Biochemist: The target is the bacterial endolytic peptidoglycan transglycosylase RlpA: MVAISRKFQFLTFSIMLAGCSSMPADVGGNWIGFTESGQASHYADRYQNKKTASGDLYRHNQKTAAHKDLPFGSNVKVTNINNGKSVTVKINDRGPFVKGRIIDLSKSAFSSIGNVSTGLLDVKIEVIR

The starting antibody Fv is: VH: QVQLVQSGAEVKKPGSSVKVSCKASGYFFNYYAISWVRQAPGQGLEWIGGINPYLDVTNYNAKFQGRVTITVDKSTTTAYMELSSLRSEDTAVYFCARAPNRAGYYFADVWGQGTTVTVSS VL: DIQMTQSPSSLSASVGDRVTITCKASQSIDSYLAWYQQKPGKAPKFLIYADNYVPSGVPDRFSGSGSGTDFTLTISSLQPEDFATYFCQQSYSLPLTFGQGTKLEIK

How does it sit?

Structural biologist: All structures and binding effects here are computed, not observed. Numbering is sequential along each chain; binder residues carry VH or VL, and the rest are the target's.

CDR-H3 is central: VH R102 forms a salt bridge with D104, while VH P100 and VH F107 lie against F97. CDR-H1 reaches W31 and P71, and VL meets R46, K50 and V98.

Biochemist: Take VH F28T/N30W/Y105I with VL V54I. VH F28 touches D26 and W31, and VH Y105 hydrogen-bonds to R46 and Y47. Is this variant a weaker or stronger partner?

Structural biologist: Weaker, the prediction suggests. No reliable pose emerges, but removing two aromatic rings may cost packing.

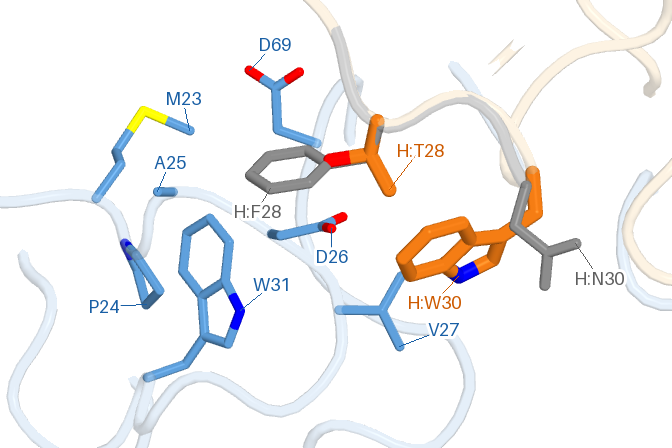
VH F28T/N30W overlaid on the earlier pose near D26 and W31, with old side chains gray, new ones orange and target residues blue. Each close-up shows one of several predicted models, with close polar atoms joined by dashes; only those that persist from model to model count as bonds in the text.

Biochemist: VH Y32 touches R94 and bonds to the K68 backbone; VH L55 rests on G55. Does VH Y32R/L55F make the binder stick better?

Structural biologist: No, predicted binding is far worse. Its placement is uncertain, though arginine beside K68 and R94 could be repelled.

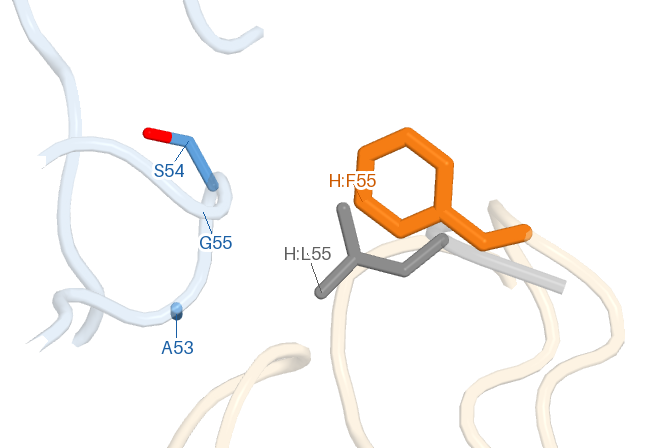
VH L55F overlaid on the earlier pose near S54 and G55.

Biochemist: Rate VH Y54N/P100W/N101I/G104D. In order, the old residues meet S54 and F72, R94 and F97, A53, and, faintly, K51.

Structural biologist: Most likely harmful, as modelled. With no dependable pose, I can only suspect that losing proline and glycine reshapes CDR-H3.

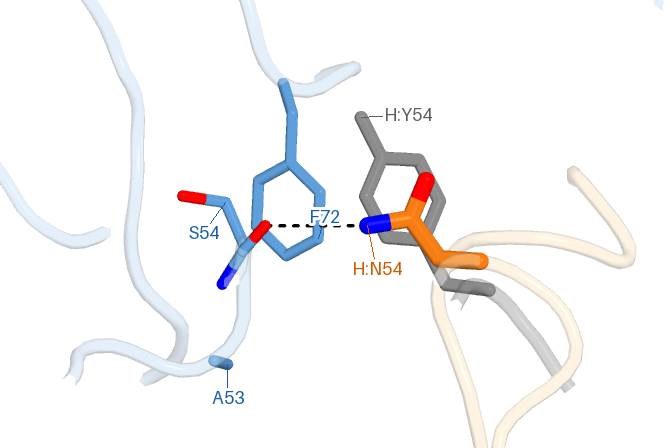
VH Y54N near S54 and F72.

Biochemist: VH P100 lies against R94 and F97, and the VH A103 backbone bonds to D93. Would VH P100R/A103G outcompete the starting design?

Structural biologist: No, it is predicted to lose badly, with no convincing pose. Both changes could loosen the loop, making it costlier to order.

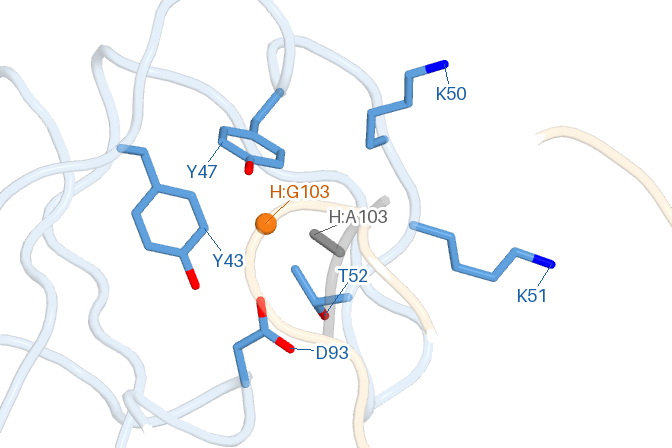
VH A103G overlaid on the earlier pose near Y43, Y47 and D93.

Biochemist: Does VH N101I/R102H with VL S31N/Y92D improve binding? VH N101 bonds to A53, VH R102 to R94 and D104, and VL S31 to R46; VL Y92 has no steady partner.

Structural biologist: Yes, predicted binding improves, making this the baseline. VH I101 rests on A53, VH H102 hydrogen-bonds to D104, VL N31 grazes R46, and VL D92 forms a salt bridge with K50. That charge pair may help, but the pose shifts and no change is isolated.

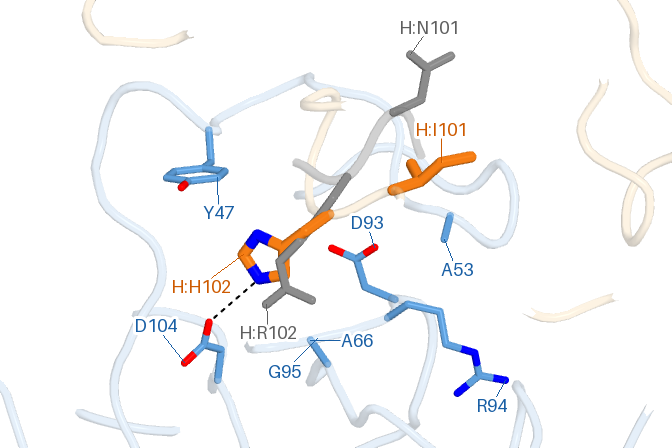
VH N101I/R102H near A53, R94 and D104.

Biochemist: VH H102 now bonds to D104, and VH A103 nestles against Y43 and Y47. Is VH H102D/A103I weaker or stronger?

Structural biologist: Much weaker, it appears from the modelling, which settles on no pose. D104 may repel aspartate, and isoleucine may crowd the tyrosines.

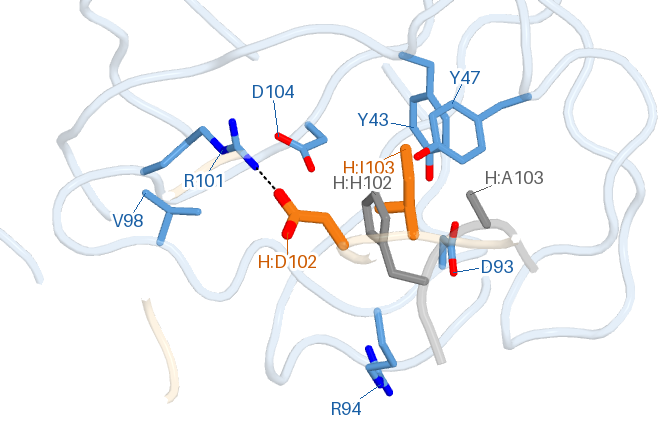
VH H102D/A103I near Y43, Y47 and D104.

Biochemist: In your view, does VH N30P/Y31Q/L55Q/H102M tighten binding? The old residues' partners include A25, D69, G55 and D104, respectively.

Structural biologist: No, computed binding falls sharply. The geometry is unresolved, but proline lacks a backbone NH, and methionine cannot replace histidine's hydrogen bond.

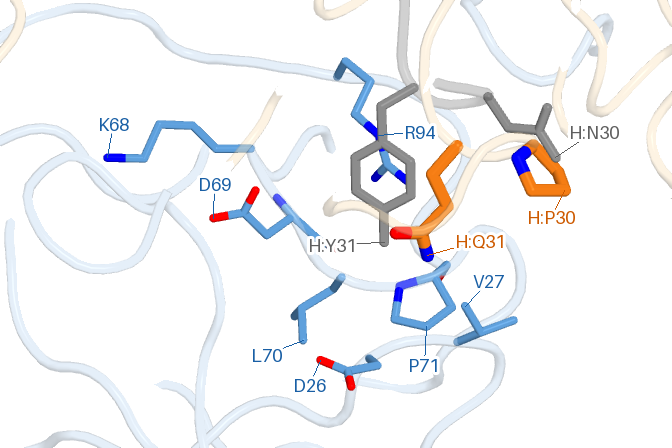
VH N30P/Y31Q near D26, D69 and R94.

Biochemist: Rate VH Y105H with VL P55A. The tyrosine contacts and hydrogen-bonds to Y47; the proline has no lasting contact.

Structural biologist: Highly beneficial, by prediction, and it becomes the baseline. VH H105 keeps both Y47 interactions, and VL A55 brushes F97. The pose shifts, bringing VH F28 onto W31 and VH Y31 onto L70 and P71 while backbone bonds to A25 go. The local contacts don't explain so large a gain.

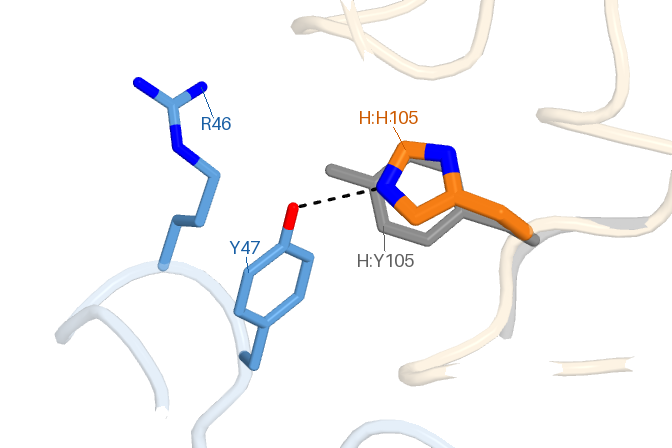
VH Y105H near R46 and Y47.

Biochemist: VH F28 leans on W31, and VH H102 bonds to D104. Would VH F28N/H102Q outcompete this baseline?

Structural biologist: No, it is expected to lose heavily. VH N28 finds no stable partner, and VH Q102 stays against R94 without bonding to D104. Either loss could matter.

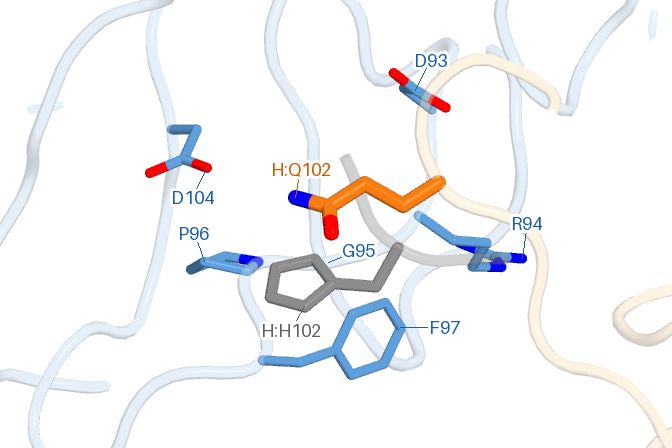
VH H102Q near R94 and D104, with the old binder overlaid on the new pose.

Biochemist: VL Y32 touches Y47 and K50, while framework residue VL Y49 contacts F97 and bonds to its backbone. Does VL Y32E/Y49L improve binding?

Structural biologist: No, modelled binding is much worse. Neither replacement holds a contact, suggesting that one or both tyrosines supply needed reach and surface.

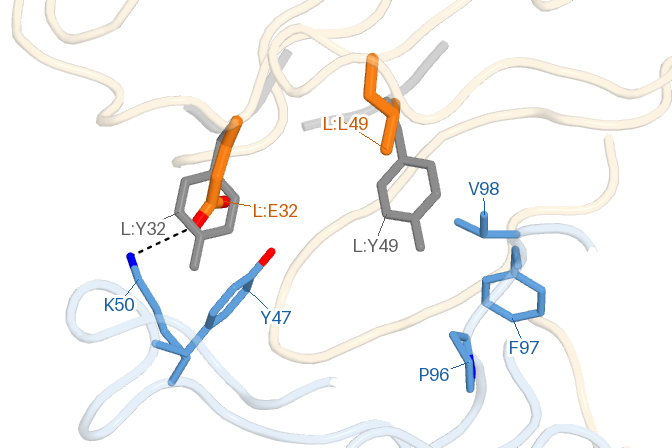
VL Y32E/Y49L near Y47, K50 and F97.

Biochemist: Is VH Y31F/Y54L/P100V/A103Q a weaker or stronger partner? The old residues' contacts include D69, S54, F97 and Y43, respectively.

Structural biologist: Far weaker, by prediction. VH Q103 gains a bond to D104, but VH F31 loses its bond to the D69 backbone, VH L54 leaves S54, and VL Y49 loses its F97 bond. The losses seem to outweigh the gain.

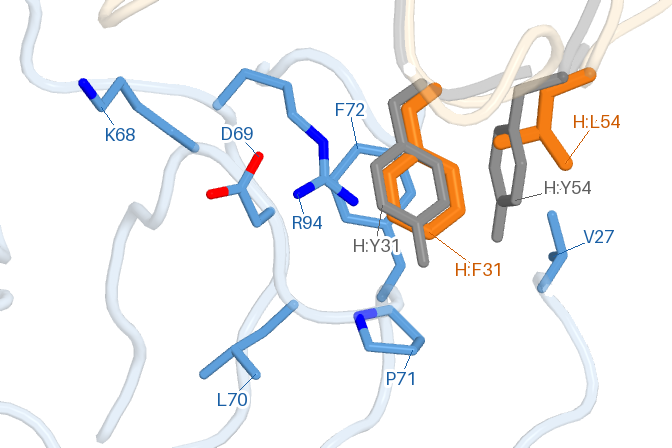
VH Y31F/Y54L near D69, P71 and F72.

Biochemist: Does VH F28L/I101M/A103L with VL Y53K make it stick better? The VH residues touch W31, A53, and Y43 and Y47; VL Y53 touches V98.

Structural biologist: No, predicted binding worsens. VH L28 adds V27 and P71, VH M101 adds K51 and T52, and VH L103 keeps its partners. VL K53 approaches the similarly charged R101, but the pose also shifts, leaving the cause unclear.

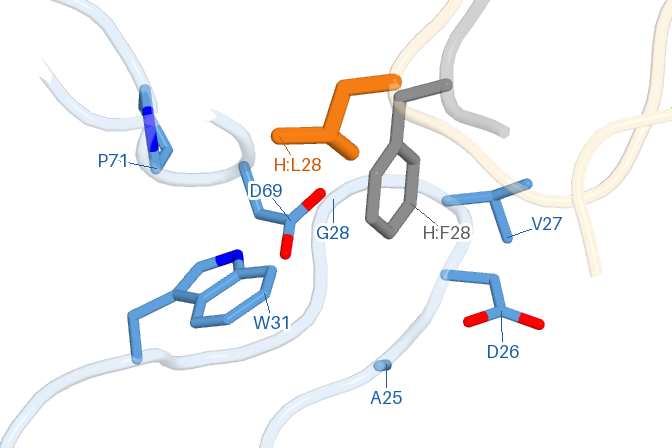
VH F28L near V27, W31 and P71.

Biochemist: Rate VH P100I/A103L. The proline meets F97; the alanine meets Y43, Y47 and D93.

Structural biologist: Very harmful, according to the modelling. VH I100 keeps F97, and VH L103 reaches T52 but loses the backbone bond to D93. The added bulk may displace the loop.

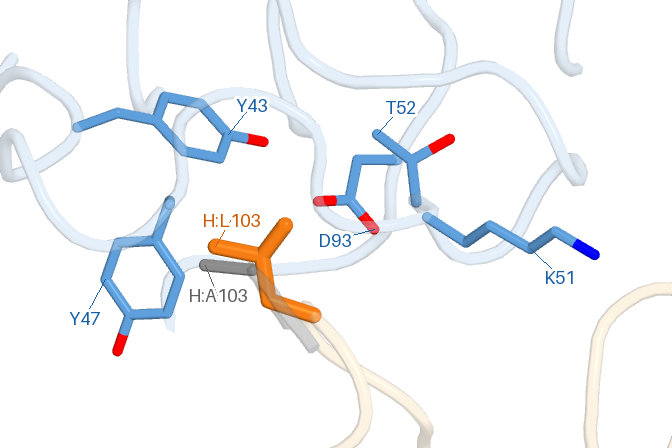
VH A103L near Y47, T52 and D93.

Biochemist: Would just VH F28L with VL Y53K, replacing the rings on W31 and V98, outcompete the baseline?

Structural biologist: Yes, it is predicted to, and it becomes the baseline. VH L28 touches both W31 and P71, perhaps fitting better, while VL K53 keeps V98 despite nearby R101. The earlier setback with these changes therefore points to VH I101M/A103L.

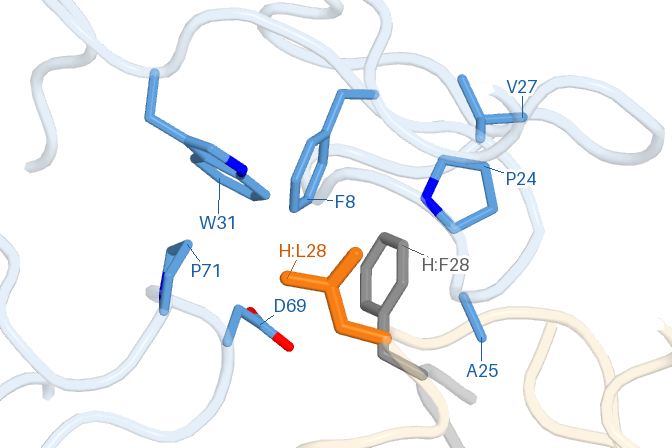
VH F28L near W31 and P71.

Biochemist: Is VH P100A/I101N/H102Q/H105N weaker or stronger? Those positions hold F97, A53, D104 and Y47, respectively.

Structural biologist: Much weaker, as computed, with no trustworthy pose. Stripping proline and both histidines could cost the loop rigidity and packing.

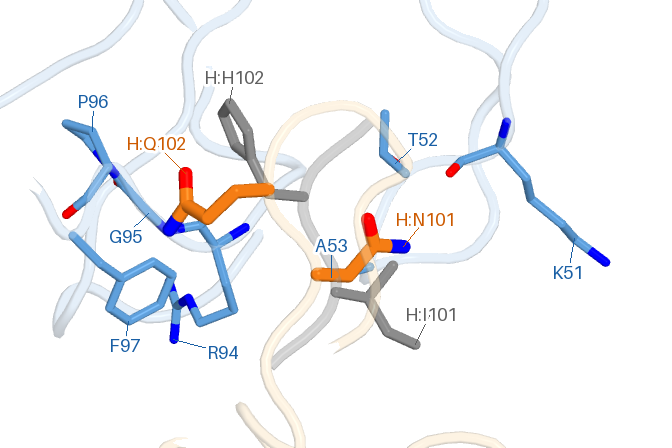
VH I101N/H102Q overlaid on the earlier pose near A53 and R94.

Biochemist: VH Y54 covers S54 and F72; VH I101 touches A53 and bonds to the R94 backbone. Does VH Y54V/I101Y give a better grip?

Structural biologist: No, a far worse one is predicted. VH Y101 spreads across K51, T52 and A53, but VH V54 loses contact and VH L28 leaves W31 and P71. Valine may be too short, or tyrosine too bulky.

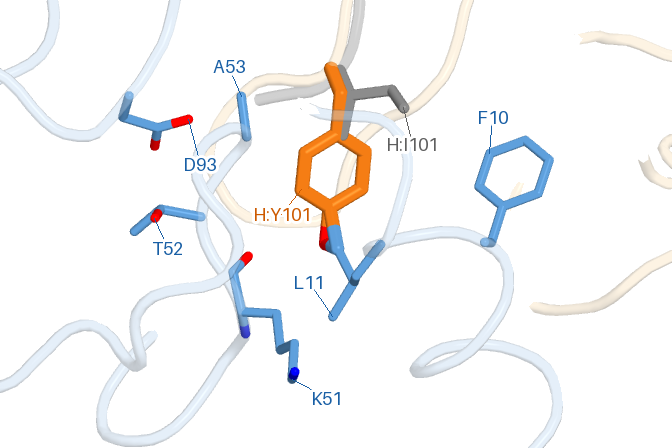
VH I101Y near K51, T52 and A53, with the old binder overlaid on the new pose.

Biochemist: Does VH Y27R/Y32W/I101D with VL K53I improve binding? VH Y27 grazes A25, VH Y32 bonds to K68, VH I101 touches A53, and VL K53 touches V98.

Structural biologist: No, expected binding drops steeply. VL I53 keeps V98, but VH W32 disengages and VH D101 sits near D93, where repulsion is plausible.

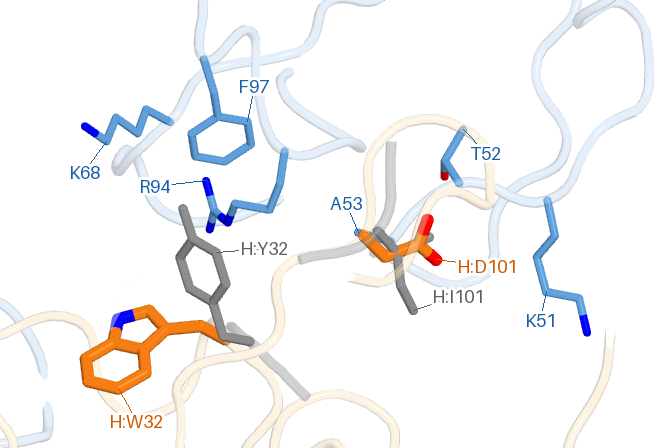
VH Y32W/I101D near A53, K68 and R94.

Biochemist: Which design comes out best?

Structural biologist: The one carrying VH F28L/N101I/R102H/Y105H and VL S31N/Y53K/P55A/Y92D, predicted to bind far better than the start: VH: QVQLVQSGAEVKKPGSSVKVSCKASGYLFNYYAISWVRQAPGQGLEWIGGINPYLDVTNYNAKFQGRVTITVDKSTTTAYMELSSLRSEDTAVYFCARAPIHAGHYFADVWGQGTTVTVSS VL: DIQMTQSPSSLSASVGDRVTITCKASQSIDNYLAWYQQKPGKAPKFLIYADNKVASGVPDRFSGSGSGTDFTLTISSLQPEDFATYFCQQSDSLPLTFGQGTKLEIK

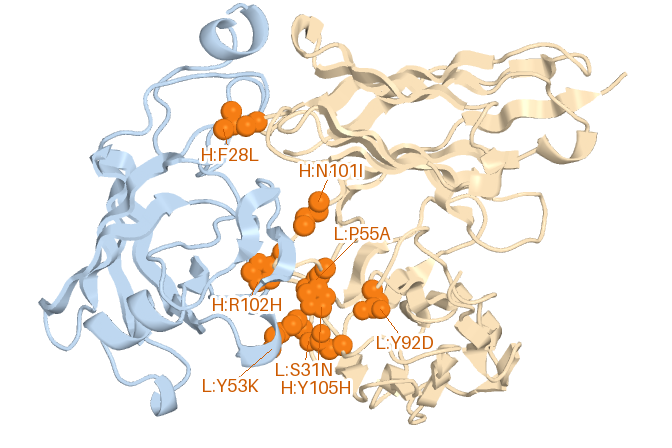
The final complex, with the target pale blue, the binder pale orange and changed side chains as orange spheres.

Biochemist: What does this target want from a binder?

Structural biologist: The predictions favor a closely fitted CDR-H3: proline at VH 100 against F97, isoleucine at VH 101 on A53, a small alanine at VH 103, and histidines at VH 102 and VH 105 bonding to D104 and Y47. Backbone bonds to K51, D93 and R94 suggest that loop shape matters too.

Around it, they favor a hydrophobic residue at VH 28 against W31, and tyrosines at VH 31, VH 32, VH 54, VL 32 and VL 49. They disfavor replacing those tyrosines, altering VH P100 or VH A103, and placing acids near D93 or D104. Every variant combines changes, so each single-position preference remains an inference.